Q: What surface of the target, a bacterial antitoxin, does this minibinder cover?

A: A mostly helical face, rich in lysine, with nonpolar side chains among the charges.

Q: Here is the target sequence: MVDVDLIKKKLVQLREYKKQINEFKNITLNQYTNDWKTQRTIERTLQIMVESCLDIANHIISDSSFRLPNNSADTFRILSENKILPNKLMNELIRMVQFRNFIVHNYERIDGSIVTNILKKKLIVFDKFSLQIIKYLKFK

And here is the starting binder: QLEGLSPEERKAAIKEIKKEFLELAKEAASDYENLSDEEKEEYQKEVEEAAQEAAEEFVLGKN

Predicted structure:
Amino acid sequence: MVDVDLIKKKLVQLREYKKQINEFKNITLNQYTNDWKTQRTIERTLQIMVESCLDIANHIISDSSFRLPNNSADTFRILSENKILPNKLMNELIRMVQFRNFIVHNYERIDGSIVTNILKKKLIVFDKFSLQIIKYLKFK
Amino acid sequence: QLEGLSPEERKAAIKEIKKEFLELAKEAASDYENLSDEEKEEYQKEVEEAAQEAAEEFVLGKN
């Protein structure tokens, strides 16, 4: 059975990461590009936020005995198959996994405009994820 | 005990579930005041759709 208290603690942590990253919401491309400390802080914080979503999803999958994921993106597909995530949100989260994978594997080729666009327009994905998880926990 | 709701009772139960869910959704949004107007609209649409789905699943007993 799903451990509600554990997942709620992880959602609180995700909220704290989102508060932290919001300090950079309006960073310009020039500011991002010219400050390696800010680059690493933003990229690492976004990476941790995506990993938090994956961790929550994996707990739900394991405790609900859903099929095993083949990869990280498949984790969110499984939640959508089981009506926990709408398809639109699943696809948005899969794009965040792709971004996280790019950060991990490509040190020198992060397009700063991708990062600044995520900060300006895409952080809401994490709030939508939290909402759907809360819905699932309340109405299992 | 579980069922036997009239159409009127079913409507009232749905309304209560939606109201409760919307309050929880306000707490779920981190830093809502810093969202752009576009993000607020997107989140509110997600909330409304999620609340409707939750209310329908509760009344129909699906889940």

How are candidates judged?

A: Each is compared with the running best, initially the starting binder. All structures and binding outcomes are computed estimates, not measurements.

Q: Consider E to T at position 27 and E to I at position 46. Binder E27 hydrogen-bonds through its backbone to target R15; E46 touches target K128 and L131 and hydrogen-bonds to Q132. Does this raise, lower or preserve binding?

A: It lowers predicted binding sharply, leaving no reliable placement on the target. Losing acids beside a positive surface may be responsible.

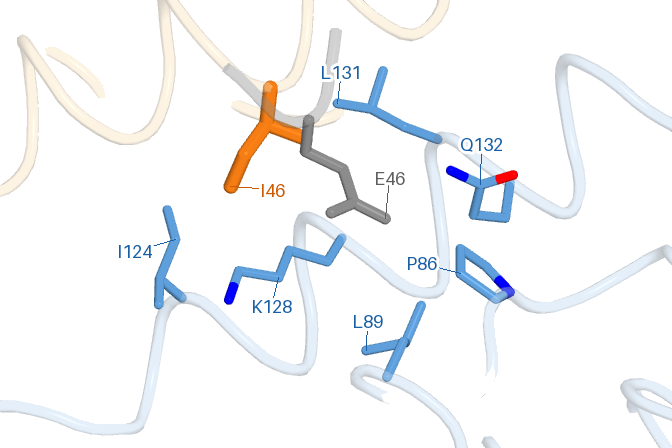
E to I at position 46 near target K128, L131 and Q132, with the old side chain gray, the new one orange and target residues blue. Dashes in these pictures mark polar contacts in a single prediction; only those that persist from model to model count as bonds in the text.

Q: What happens with E to I at position 39, Y to F at position 43 and E to D at position 46? Binder E39 forms a salt bridge with target K25 and touches I124; Y43 lies against target I124, D127, K128 and L131.

A: Predicted binding gets much weaker, with no trustworthy complex. A charge, a hydroxyl and some reach vanish together, so the cause is unresolved.

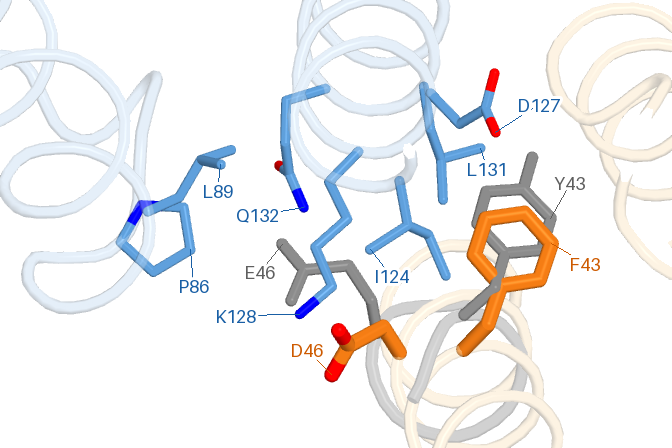
E to D at position 46 and Y to F at position 43, near target I124, D127, K128 and L131.

Q: What would you anticipate from L to R at position 24, N to Q at position 34 and Y to F at position 43? Binder L24 rests on target K138, and N34 grazes target K25.

A: A steep predicted decline, with the docking uncertain. Arginine may repel K138, though the lost tyrosine hydroxyl is again a suspect.

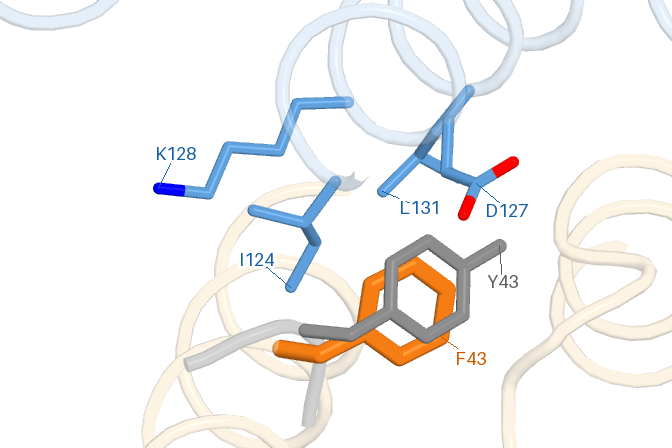
Y to F at position 43, near target I124, D127, K128 and L131.

Q: Are E to Q at position 27 and E to M at position 39, beside target R15 and K25 respectively, likely to hurt?

A: Yes, badly: the prediction finds no convincing arrangement. Both remove negative charge, and methionine cannot keep the salt bridge.

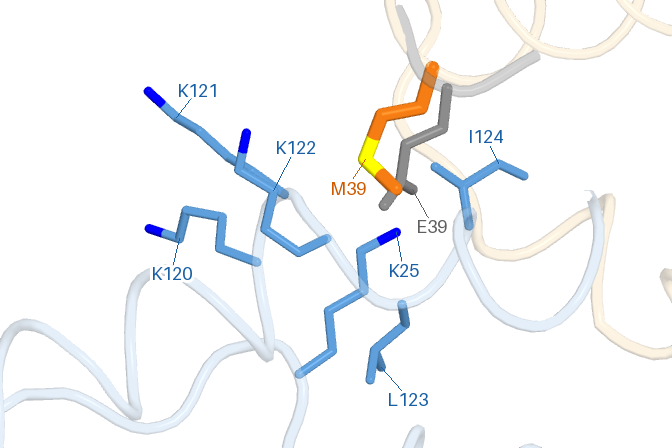
E to M at position 39, near target K25, K121 and I124.

Q: Compare the running best with a candidate carrying E to Y at position 39 and E to K at position 42. Binder E42 pairs with target K128 but sits near target E92. Which binds more tightly?

A: The running best, by a wide predicted margin; the candidate has no dependable fit. Lysine might suit E92, but probably repels K128, and both salt bridges are forfeited.

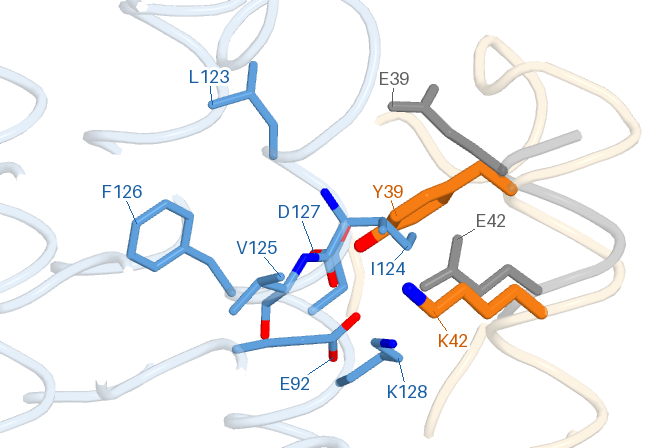
E to Y at position 39 and E to K at position 42, overlaid on the earlier pose near target E92, I124 and K128.

Q: Consider A to N at position 29, E to Q at position 42 and Y to V at position 43. Binder A29 only brushes target D127, while the others both touch K128. Does binding rise, fall or hold?

A: It falls steeply in the prediction, with no clear placement. Valine probably cannot cover the surface the ring does, and glutamine cannot form a salt bridge.

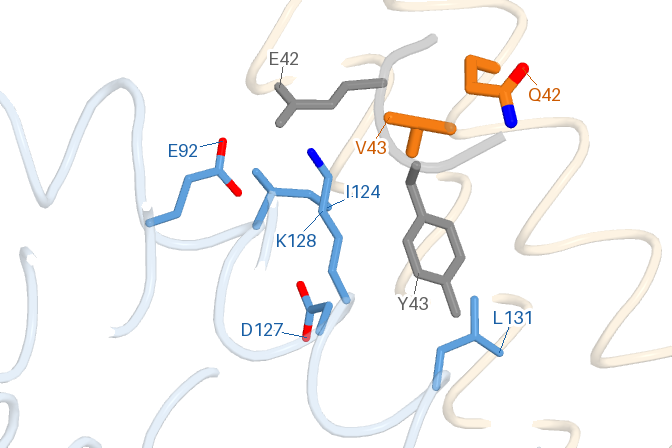
Y to V at position 43 and E to Q at position 42, near target E92, I124, K128 and L131.

Q: What happens with S to G at position 30 and K to R at position 40? Binder loop residue S30 touches target R15 and hydrogen-bonds to K18 and D127; K40 has no lasting contact.

A: Predicted binding weakens greatly, and the complex is unresolved. Glycine removes a hydroxyl and may loosen the loop, making it the likelier culprit.

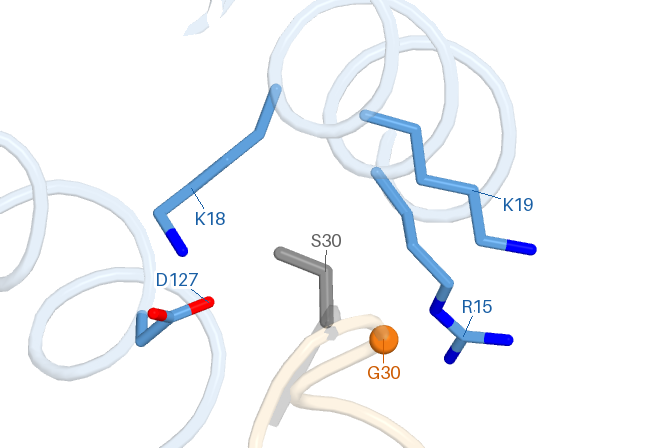
S to G at position 30, overlaid on the earlier pose near target R15, K18 and D127.

Q: What would you expect from A to I at position 28, N to D at position 34 and F to Y at position 58? Binder A28, in the first helix, skims target R15, D127 and I134; N34 skims K25; F58 makes no consistent contact.

A: A predicted improvement, making this the running best. Binder I28 nestles against target D127, S130, L131 and I134, while D34 and Y58 add no firm contact. Binder E39 gains target K121, though L24 loses K138 and contacts with R15 recede. Extra nonpolar packing plausibly helps, as might the added negative charge.

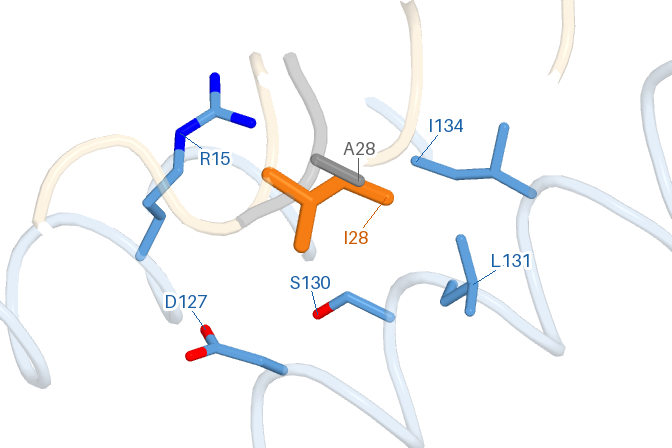
A to I at position 28, near target D127, S130, L131 and I134.

Q: Are L to Q at position 35, E to K at position 39 and Y to W at position 43 likely to hurt? All three old residues touch target I124, and E39 also binds K25 and the backbone of L123 and I124.

A: Yes, severely, with no credible complex predicted. Lysine brings positive charge among lysines, glutamine is less suited to covering I124, and tryptophan may crowd it.

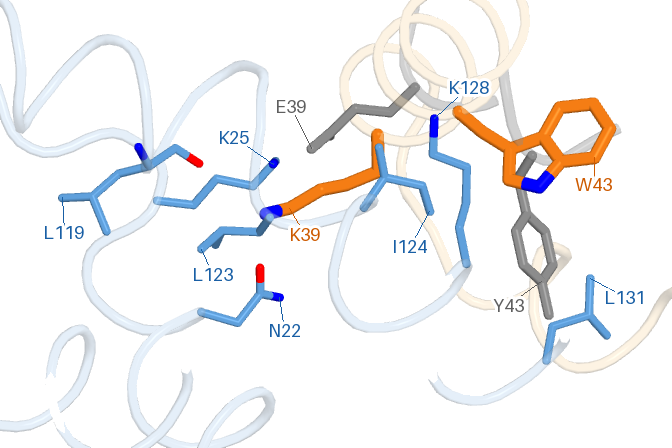
E to K at position 39 and Y to W at position 43, overlaid on the earlier pose near target K25, L123 and I124.

Q: Compare the running best with A to V at position 29 plus A to V at position 50. Binder A29 grazes target D127; A50, in the second helix, grazes target L131, Q132 and K135. Which binds more tightly?

A: The candidate is predicted to, and becomes the running best. Binder V29 meets target D127, S130 and L131, and V50 meets L131 and K135. The binder shifts: F21 gains target I134, and I28 trades D127, S130 and L131 for K8. The valines may fill gaps around L131.

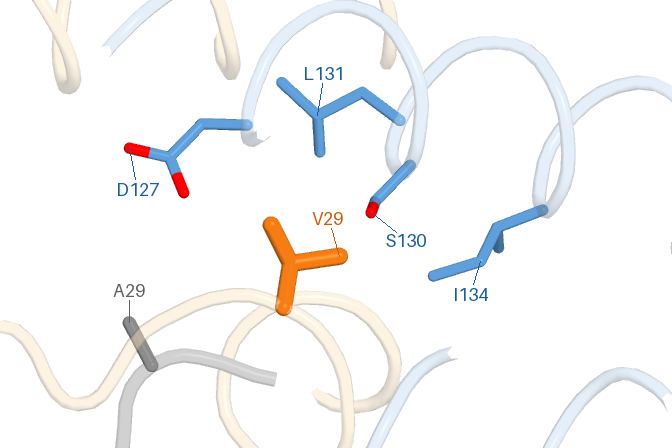
A to V at position 29, with the old binder overlaid on the new pose near target D127, S130 and L131.

Q: Consider E to F at position 53 and Y to A at position 58. Binder E53 pairs with target K135, and Y58 now rests on target F139. What does this do to binding?

A: It lowers predicted binding drastically, leaving the placement in doubt. Losing the salt bridge, the aromatic contact or both could explain it.

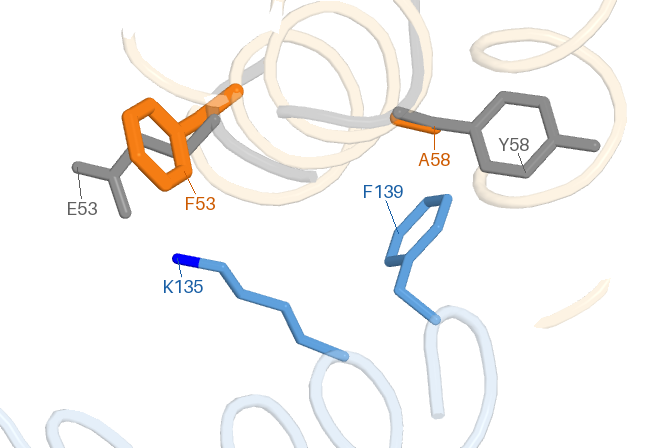
E to F at position 53 and Y to A at position 58, overlaid on the earlier pose near target K135 and F139.

Q: What happens with V to I at position 29 and A to L at position 54? Binder V29 contacts target D127, S130 and L131; A54 lies against target K135 and F139.

A: Predicted binding gets far weaker, with no settled fit. These sites may already be full, so added bulk could force the surfaces apart.

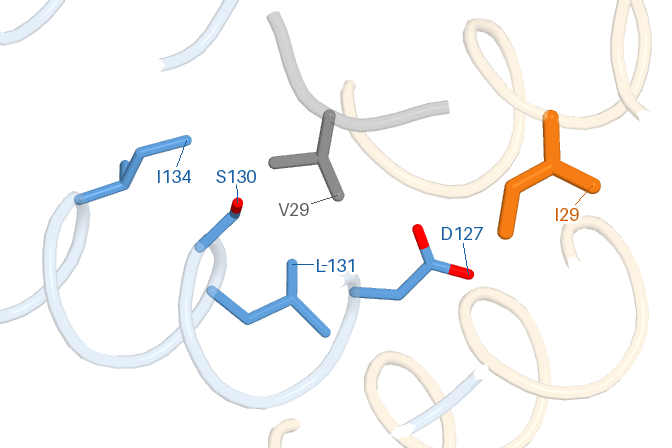
V to I at position 29, overlaid on the earlier pose near target D127, S130, L131 and I134.

Q: What would you anticipate from E to D at position 42, currently against target I124, and E to S at position 53, paired with target K135?

A: A predicted decline, though the complex holds. Binder D42 scarcely reaches I124, and S53 offers K135 a hydrogen bond instead of a salt bridge. Binder D34 also loses a salt bridge it has in the running best, to target K19. Glutamate's reach and charge seem useful here.

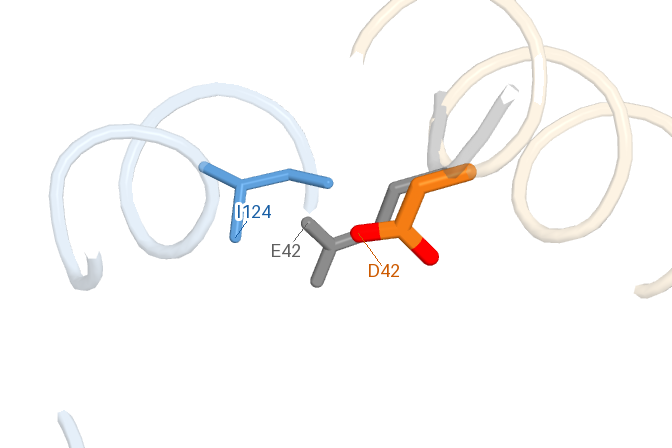
E to D at position 42, near target I124.

Q: Are E to Q at position 42 and E to P at position 57 likely to hurt? Binder E42 touches target I124, and E57 forms a salt bridge with target K135.

A: Yes, heavily; no reliable complex is predicted. Both remove charge, and proline may disrupt the second helix.

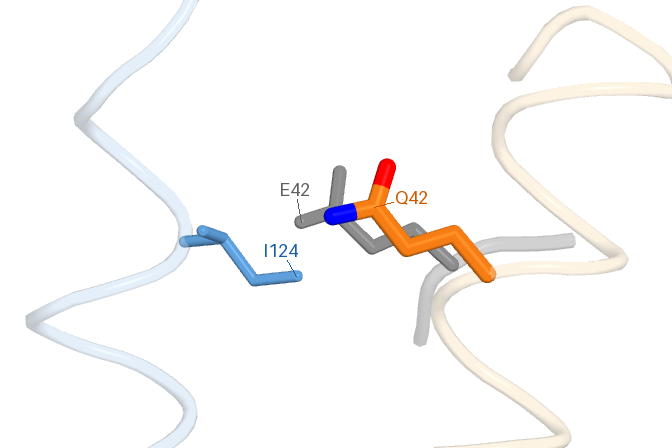
E to Q at position 42, near target I124.

Q: Compare the running best with I to A at position 17 plus Y to R at position 58. Both old residues lean on target F139. Which binds more tightly?

A: The candidate, in the prediction, so it becomes the running best. Binder A17 hardly reaches F139, but R58 keeps that contact and hydrogen-bonds to the backbone of target K138. Binder E27 gains a salt bridge to target K8, among other rearrangements. Arginine's long arm may suit this edge, or alanine may make room.

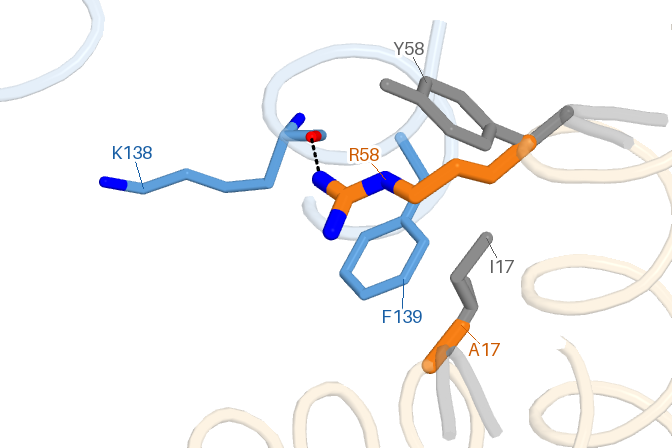
Y to R at position 58 and I to A at position 17, near target K138 and F139.

Q: Consider A to I at position 17, I to A at position 28 and V to A at position 29. Binder A17 grazes target F139; I28 contacts target L11, K18, S130 and I134; V29 contacts R15, D127 and L131. Does binding rise, fall or hold?

A: Predicted binding plunges, and the docking becomes uncertain. Lost packing at positions 28 and 29 is a plausible cause, though restoring I17 could contribute.

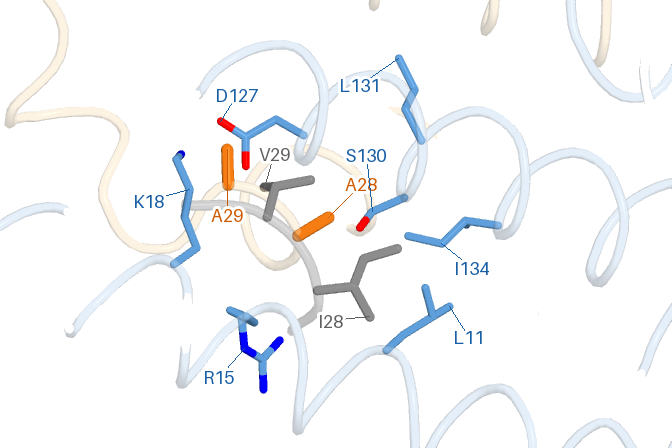
I to A at position 28 and V to A at position 29, near target L11, D127, L131 and I134.

Q: Which design is best overall?

A: The one carrying A17, I28, V29, D34, V50 and R58. It has a confidently modelled interface and is predicted to bind far better than the start.

Its sequence is: QLEGLSPEERKAAIKEAKKEFLELAKEIVSDYEDLSDEEKEEYQKEVEEVAQEAAEERVLGKN

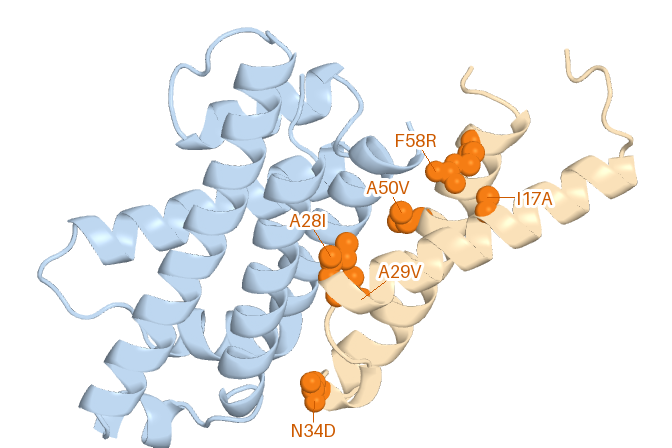
The final complex, with the target pale blue, the binder pale orange and side chains that differ from the start shown as orange spheres.

Q: What does this target want from a binder?

A: The predictions favor nonpolar coverage around target L131 and I134, supplied by binder F21, I28, V29 and V50, with a small residue at position 54. They favor binder S30 hydrogen-bonding to target D127, Y43 against I124, and R58 beside K138 and F139, paired with A17. Around these, they favor glutamates: binder E27 toward target K8, E39 at the backbone near I124, E42 and E46 by K128, and E53 and E57 at K135.

They disfavor removing or reversing those charges, overfilling snug sites, and putting glycine at position 30 or proline in the second helix. Since every candidate combines replacements, each single-position preference remains an inference.